# Substitutions in a nanobody against UPF0178 protein CBF35_06670

The target is the UPF0178 protein CBF35_06670 from Bacilli.

Target sequence: MQIFIDGDACPVKEIIYEEALKRGMLVTLVTSISHHSNKELPKNVTVVYVDEGSDSADFKLVSLVKRGDLLITQDYGLASLVLSKGVRILHHLGYEYTQNNIGQMLESRYHGAQMRKSGQRTKGPKKFKQANRDNFMQALIELLEES

Starting nanobody, numbered sequentially rather than by an antibody scheme: QVQLVESGGGSVQAGGSLRLSCAASGNTDSINQMGWFRQAPGKEREGVAALFTFPRSTYYADSVKGRFTVSLDNAKNTVYLQMNSLKPEDTALYYCAAGTSQLGRGALRESRYNYWGQGTQVTVSA

Structure prediction before any mutation:
Amino acid sequence: MQIFIDGDACPVKEIIYEEALKRGMLVTLVTSISHHSNKELPKNVTVVYVDEGSDSADFKLVSLVKRGDLLITQDYGLASLVLSKGVRILHHLGYEYTQNNIGQMLESRYHGAQMRKSGQRTKGPKKFKQANRDNFMQALIELLEES
Amino acid sequence: QVQLVESGGGSVQAGGSLRLSCAASGNTDSINQMGWFRQAPGKEREGVAALFTFPRSTYYADSVKGRFTVSLDNAKNTVYLQMNSLKPEDTALYYCAAGTSQLGRGALRESRYNYWGQGTQVTVSA
Repeated sequence: MQIFIDGDACPVKEIIYEEALKRGMLVTLVTSISHHSNKELPKNVTVVYVDEGSDSADFKLVSLVKRGDLLITQDYGLASLVLSKGVRILHHLGYEYTQNNIGQMLESRYHGAQMRKSGQRTKGPKKFKQANRDNFMQALIELLEES
Repeated sequence: QVQLVESGGGSVQAGGSLRLSCAASGNTDSINQMGWFRQAPGKEREGVAALFTFPRSTYYADSVKGRFTVSLDNAKNTVYLQMNSLKPEDTALYYCAAGTSQLGRGALRESRYNYWGQGTQVTVSA
């Protein structure tokens, strides 16, 4: 299993790097040049820069991922493309994309209030904070330890 | 701590319907999935249906697809199993379960569930 990150707007990169490093797993971050960071990355992380454009990262990620790999993305379109390749896909909120939920996520966007009702187990809507990070970390660890 | 209480079990003729309920109480904020399992005499317990709270999704065993429907009332923290077109083979002790996992693959596996009810009996006569 190798780990791939759709780097645009991913708020949990450091969690992924750390948990992967602990397990001797390689991480590939795919991101646009506009999201370049001078921050030093762990030795298990490779960055692949793509051109600006709506589909550049998607095309690159689809070409790189293989059966049994893990992809972190918030993009349901990308997720639907790679599901058929036997790739596991985790959202930064901590849930797994599956054939059973990918179509319902599209429906729920059109009926947005229903999606927010499901998320109201905390003190109403929150910014992406420590509770979200802990939730993602729990899901990530559970997934990595199943394999 | 989470407590689960099932109700709605009973006896029914083949072709009939029953609706099971499972009320969850306690510290339910961490619950991300609810499921129904069943155990017939002399058999291992098997997953029947599961529901994730967000994004809302449902999973069914092949033997019950099209006949059973799982649903959730968030306001009451209660999950339901509507069982239609019941068959004698559906006779079992039905358990409600709750879990903290958000992993969609294996939603019907017992290992995904942290909390269990005591079970409610469903008997389907020929």

All structures and binding effects described here are predicted by computation, and none has been measured.

## Candidate 1

Binder Arg112, in CDR3, forms a salt bridge with target Glu146 but lies near the target's positive Arg88. Is changing arginine 112 to glutamine predicted to weaken binding relative to the starting design, our first reference?

No, predicted binding improves, and this candidate becomes the reference. Gln112 only grazes target Glu142. Binder Ser57 gains contact with target Asn100, while binder Thr100 and Gln102 lose hydrogen bonds to target Gln138 and Glu96, respectively. Relieving the repulsion from Arg88 may outweigh these losses and the salt bridge.

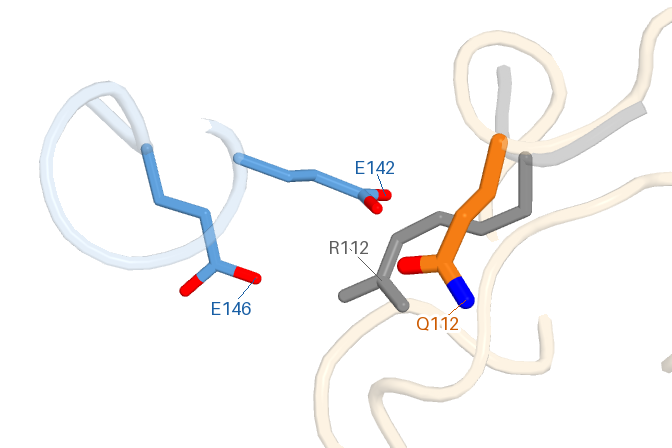
Arginine 112 to glutamine, with the old side chain gray, the new one orange, and target Glu142 and Glu146 blue. Each close-up shows one of several predicted models, with close polar atoms joined by dashes; the text counts only contacts that most of the models share.

## Candidate 2

Binder Tyr59, in CDR2, hydrogen-bonds to target Thr98 and rests against Asn100. Binder Leu103, in CDR3, lies against target Glu142 and Leu143. What is the effect of changing tyrosine 59 to serine and leucine 103 to isoleucine?

Very unfavorable: predicted binding suffers greatly, and the reference stays. No reliable bound arrangement emerges. Serine lacks tyrosine's reach, and isoleucine branches closer to the backbone than leucine, so either substitution could spoil the fit.

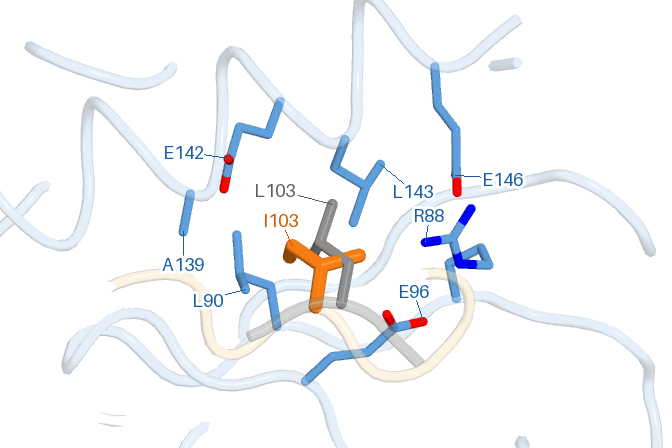
Leucine 103 to isoleucine, with target residues including Glu142 and Leu143.

## Candidate 3

Binder Gln102, in CDR3, lies against target Gly94 and Tyr95, hydrogen-bonding to the Gly94 backbone and to Asn135. Should glutamine 102 to proline be kept or cut?

Cut, because predicted binding is far worse, and the complex cannot be modelled with confidence. Proline cannot make glutamine's side-chain hydrogen bonds, and its ring may also distort the loop.

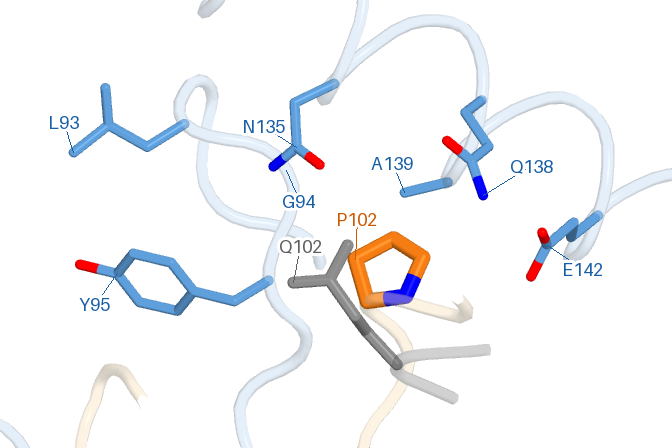
Glutamine 102 to proline, with target residues including Gly94, Tyr95 and Asn135.

## Candidate 4

Binder Pro55, in CDR2, nestles against target Tyr95, Asn101 and Met105. Imagine changing only proline 55 to valine. How would affinity compare?

Predicted affinity is much lower than that of the reference, so proline stays. The binder's placement becomes uncertain. Valine is also small and nonpolar, which suggests that this arrangement depends on proline's ring shape or backbone restraint.

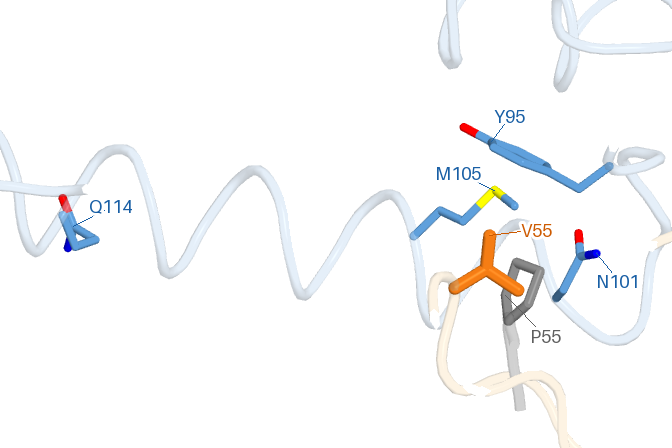
Proline 55 to valine, with target Tyr95, Asn101, Met105 and Gln114.

## Candidate 5

Binder Ser57, in CDR2, touches target Asn100 and Asn101. Is serine 57 to alanine a gain, a loss or neutral?

It is a predicted gain and becomes the reference. Ala57 touches the same asparagines, while binder Gln102 loses its hydrogen bond to the target's Gly94 backbone. These contacts do not explain the improvement, though alanine may avoid the cost of partly burying an unpaired hydroxyl.

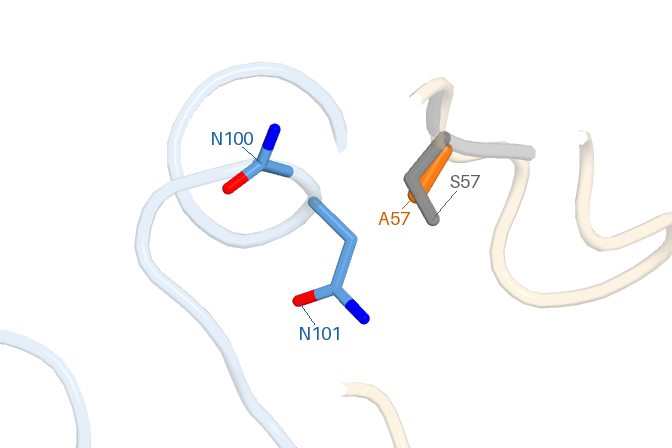
Serine 57 to alanine, with target Asn100 and Asn101.

## Candidate 6

Binder Ala57 sits against target Asn100 and Asn101, and the backbone of binder Thr58 hydrogen-bonds to that same Asn100. Does a candidate with alanine 57 to tyrosine and threonine 58 to tyrosine bind less well in the model?

Yes, it is predicted to bind far less well and is dropped. It has no dependable position on the target. Adjacent aromatic rings may crowd this close approach, but the effects of the two substitutions cannot be separated.

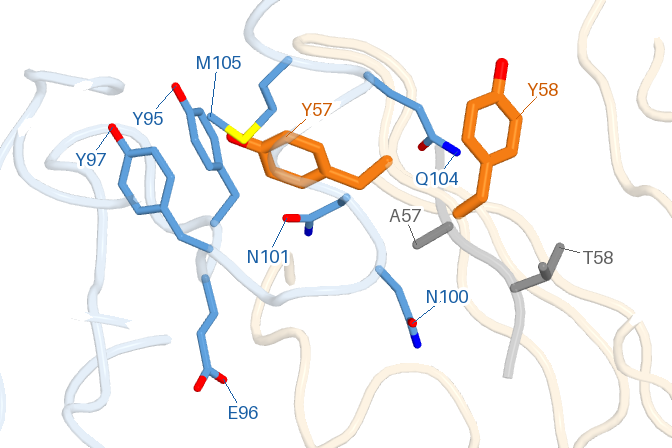
Alanine 57 to tyrosine and threonine 58 to tyrosine, with target residues including Asn100, Asn101 and Gln104.

## Candidate 7

Binder Pro55 contacts target Tyr95, Asn101 and Met105, whereas binder Arg56 only brushes target Asn100, Asn101 and Gln104. How do proline 55 to arginine and arginine 56 to tyrosine together affect binding?

Very unfavorably: computed binding falls sharply, and neither is kept. Without a trustworthy complex, the new contacts are unknown. Losing proline is a plausible cause, given the valine result, although the new tyrosine could also contribute.

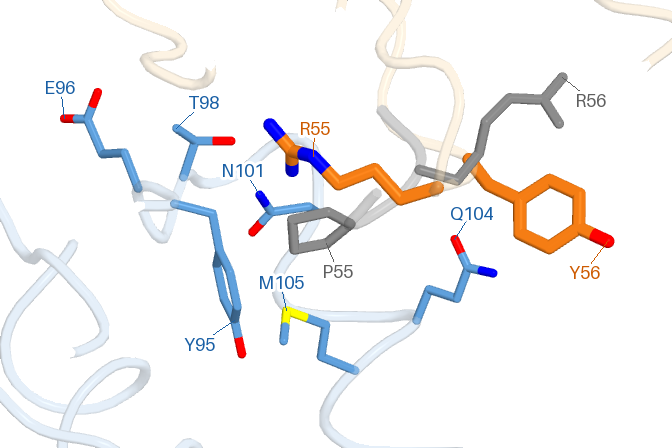
Proline 55 to arginine and arginine 56 to tyrosine, laid onto the reference pose, with target residues including Tyr95, Asn101 and Met105.

## Candidate 8

Binder Pro55 still rests on target Tyr95, Asn101 and Met105. What is the call on proline 55 to serine: keep, cut or indifferent?

Cut, as predicted binding worsens greatly. The model finds no convincing placement. Serine is polar and more flexible, and with the rest of this binder unchanged it apparently cannot replace proline's packing or rigidity.

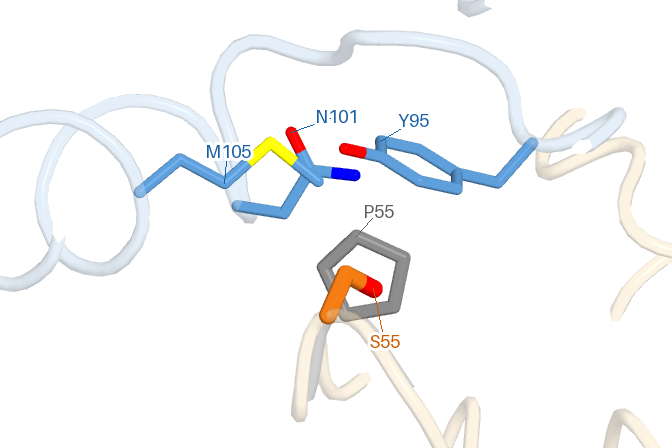
Proline 55 to serine, with target Tyr95, Asn101 and Met105.

## Candidate 9

Binder Ser101, in CDR3, hydrogen-bonds to target Glu142. If the only difference were serine 101 to lysine, how would affinity compare with the reference?

Expected affinity is far lower, so serine stays. The bound geometry is unresolved. Although lysine could in principle pair with glutamate, its long side chain may not fit where a short hydroxyl already reaches its partner.

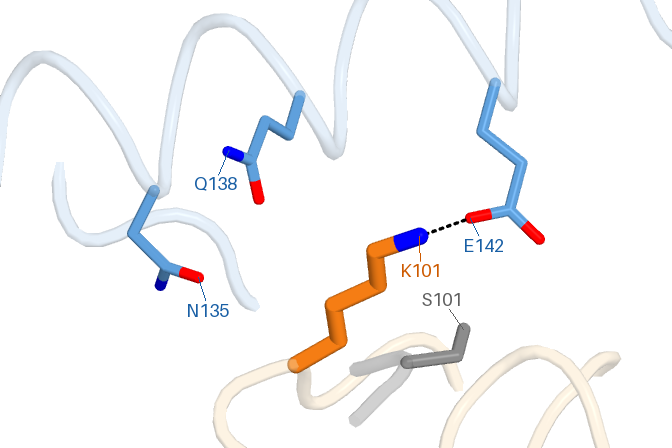
Serine 101 to lysine, with target Asn135, Gln138 and Glu142.

## Candidate 10

The reference retains the hydrogen bond from binder Ser101 to target Glu142. Does serine 101 to glutamate count as a gain, a loss or neutral?

It is a large predicted loss and is discarded. No credible complex results. Glutamate could repel Glu142, but since both charges fail here, excess size or loss of the hydroxyl is the simpler inference.

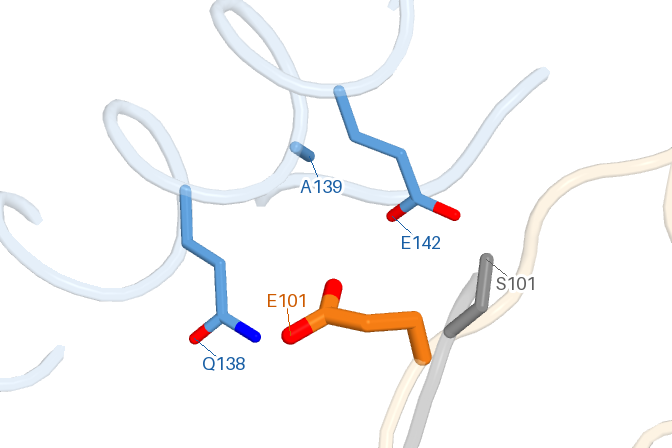
Serine 101 to glutamate, laid onto the reference pose, with target Gln138, Ala139 and Glu142.

## Candidate 11

In the current reference, binder Gln102 touches target Gly94 and Tyr95, hydrogen-bonds to Asn135 and pairs backbone to backbone with Glu96. Is glutamine 102 to leucine expected to weaken binding?

Yes, predicted binding is far weaker, and the reference stands. The binder cannot be placed reliably. Leucine offers similar bulk without a polar tip, suggesting that the bond to target Asn135 matters.

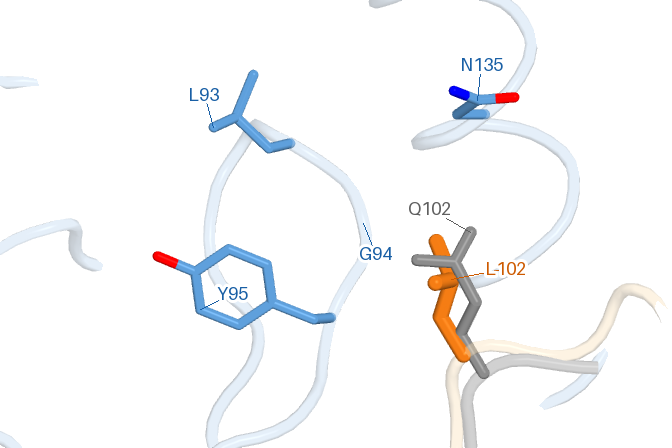
Glutamine 102 to leucine, with target Leu93, Gly94, Tyr95 and Asn135.

## Candidate 12

Binder Pro55 meets target Tyr95, Asn101 and Met105, while binder Gln102 meets target Gly94, Tyr95, Glu96 and Asn135. What is the combined effect of proline 55 to serine and glutamine 102 to arginine?

Very favorable: predicted binding improves greatly, and both substitutions enter the reference. The binder shifts on the target. Arg102 hydrogen-bonds to target Asn135, lies along Gln138 and Ala139, and bonds through its backbone to Glu142. Ser55 retains only the contact with target Tyr95. Binder Phe54 moves from Tyr95 to the target's helical Ala131, Asn132 and Asn135, and binder Ala57 leaves target Asn100 and Asn101.

Ser55 alone fares badly in candidate 8, so adding Arg102 reverses that result. Arginine may favor a new arrangement that no longer needs proline. It is never tested with Pro55, however, so serine may be helpful or merely tolerated.

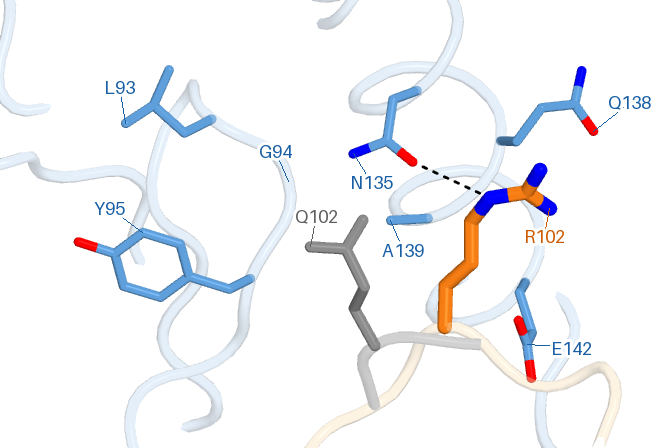
Glutamine 102 to arginine, with target residues including Tyr95, Asn135, Gln138, Ala139 and Glu142.

## Candidate 13

Binder Arg102 now runs along target Asn135, Gln138, Ala139 and Glu142. Is arginine 102 to lysine one to keep or to cut?

Cut, since predicted binding worsens. Lys102 preserves the charge, the packing partners and the hydrogen bonds, so the contacts do not account for the decline. Arginine's broad, flat guanidinium group may suit this helix better than lysine's compact amine.

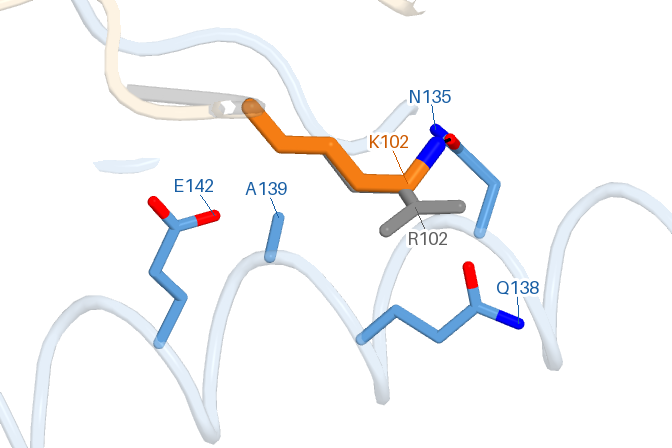
Arginine 102 to lysine, with target Asn135, Gln138, Ala139 and Glu142.

## Candidate 14

Binder Ser55 touches target Tyr95. Binder Arg105, in CDR3, leans on target Arg88 despite their like charges, and its backbone hydrogen-bonds to Glu96. How would affinity compare after serine 55 to methionine and arginine 105 to asparagine?

Modelled affinity is lower, and the reference is unchanged. Met55 still touches Tyr95. Asn105 keeps the backbone bond, contacts target Arg88 and Glu96, and hydrogen-bonds to Arg88. Binder Leu103 gains contact with target Glu146, but binder Thr58 loses a backbone bond to target Gln104. That loss or methionine's bulk may outweigh the relief of repulsion, though neither substitution is tested alone.

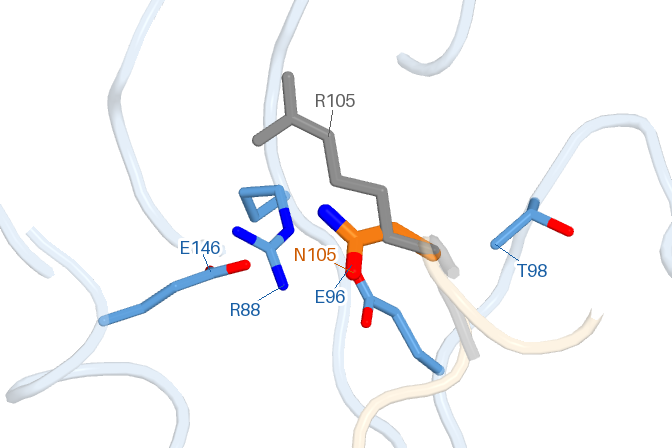
Arginine 105 to asparagine, with target Arg88, Glu96, Thr98 and Glu146.

## Candidate 15

In CDR3, binder Gly104 makes a backbone hydrogen bond to target Glu96, and binder Leu108 rests on target Asn100. Are glycine 104 to glutamine and leucine 108 to valine together a gain, a loss or neutral?

They are a large predicted loss, and neither carries forward. The model settles on no clear arrangement. The loop may need glycine's small size and flexibility, or valine may fall short of Asn100.

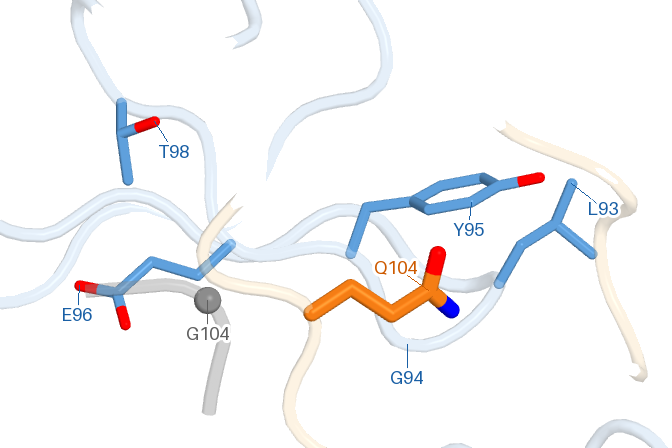
Glycine 104 to glutamine, with target residues including Tyr95, Glu96 and Thr98.

## Candidate 16

Binder Leu103 presses against target Glu142 and Leu143. Does the leucine 103 to alanine candidate bind less well than the reference in the model?

Yes, its predicted binding is far poorer, so leucine stays. No well-defined complex emerges. Alanine probably leaves a gap where leucine covers a nonpolar patch, and this single substitution shows the position's importance more directly than candidate 2.

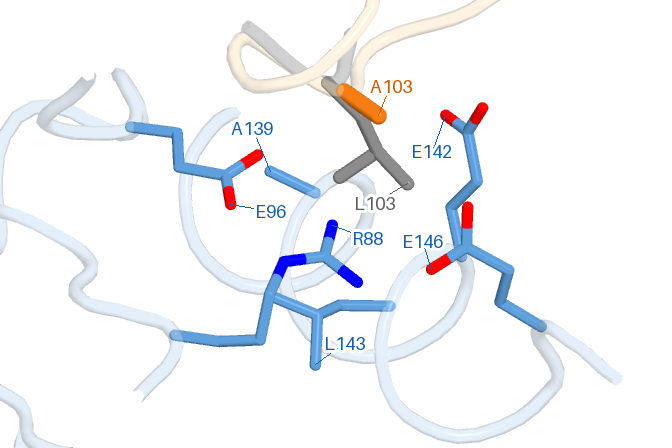
Leucine 103 to alanine, laid onto the reference pose, with target residues including Glu142 and Leu143.

## Candidate 17

Binder Arg102 hydrogen-bonds to target Asn135, lies against Gln138 and Ala139, and bonds through its backbone to Glu142. What is the effect of arginine 102 to leucine?

Very unfavorable: predicted binding suffers greatly, and arginine stays. Leu102 keeps the packing and the backbone bond but loses the bond to Asn135. Binder Leu103 gains contact with target Glu146, and binder Thr58 loses its backbone bond to target Gln104. Together with the milder decline for lysine, this suggests that position 102 needs a long side chain with a hydrogen-bonding tip.

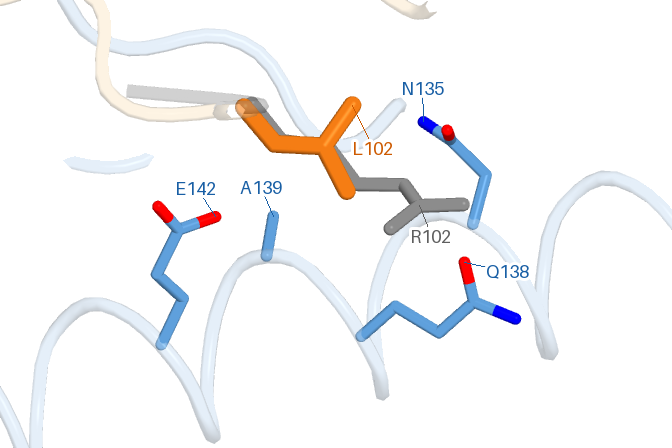
Arginine 102 to leucine, with target Asn135, Gln138, Ala139 and Glu142.

## What this target wants from a binder

The best design is candidate 12, which is predicted to bind far better than the start and has a confidently modelled interface. It carries proline 55 to serine, serine 57 to alanine, glutamine 102 to arginine and arginine 112 to glutamine.

Final sequence: QVQLVESGGGSVQAGGSLRLSCAASGNTDSINQMGWFRQAPGKEREGVAALFTFSRATYYADSVKGRFTVSLDNAKNTVYLQMNSLKPEDTALYYCAAGTSRLGRGALRESQYNYWGQGTQVTVSA

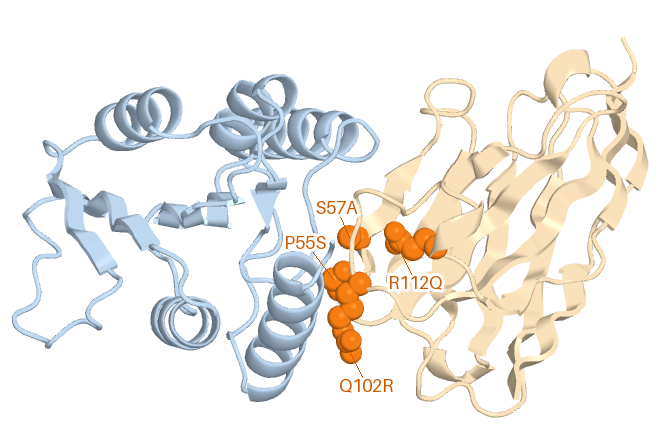
The final complex, with the target pale blue, the binder pale orange and the side chains that differ from the start as orange spheres.

In CDR3, the predictions favor a small hydroxyl at 101 for target Glu142, a long hydrogen-bond donor at 102 for target Asn135, preferably arginine, and leucine at 103 against target Glu142 and Leu143. Neutral glutamine is preferred to arginine at 112. Retaining binder Gly104, Arg105 and Leu108 is also favored, though only on the evidence of paired substitutions.

In CDR2, the favored design sets small residues at 55 and 57 against target Tyr95, with Ser55 succeeding only alongside Arg102. Binder Phe54 covers target Ala131, Asn132 and Asn135, binder Thr58 bonds to target Gln104, and binder Tyr59 spans target Glu96, Thr98, Asn100 and Asn101. The binder's framework residues Tyr60 and Lys65 add hydrogen bonds to target Asn100 and Gln99, respectively, although their importance is untested.

The predictions argue against long charged residues at binder position 101, nonpolar residues at 102, a shortened side chain at 103 and, less certainly, added bulk across 55 to 58.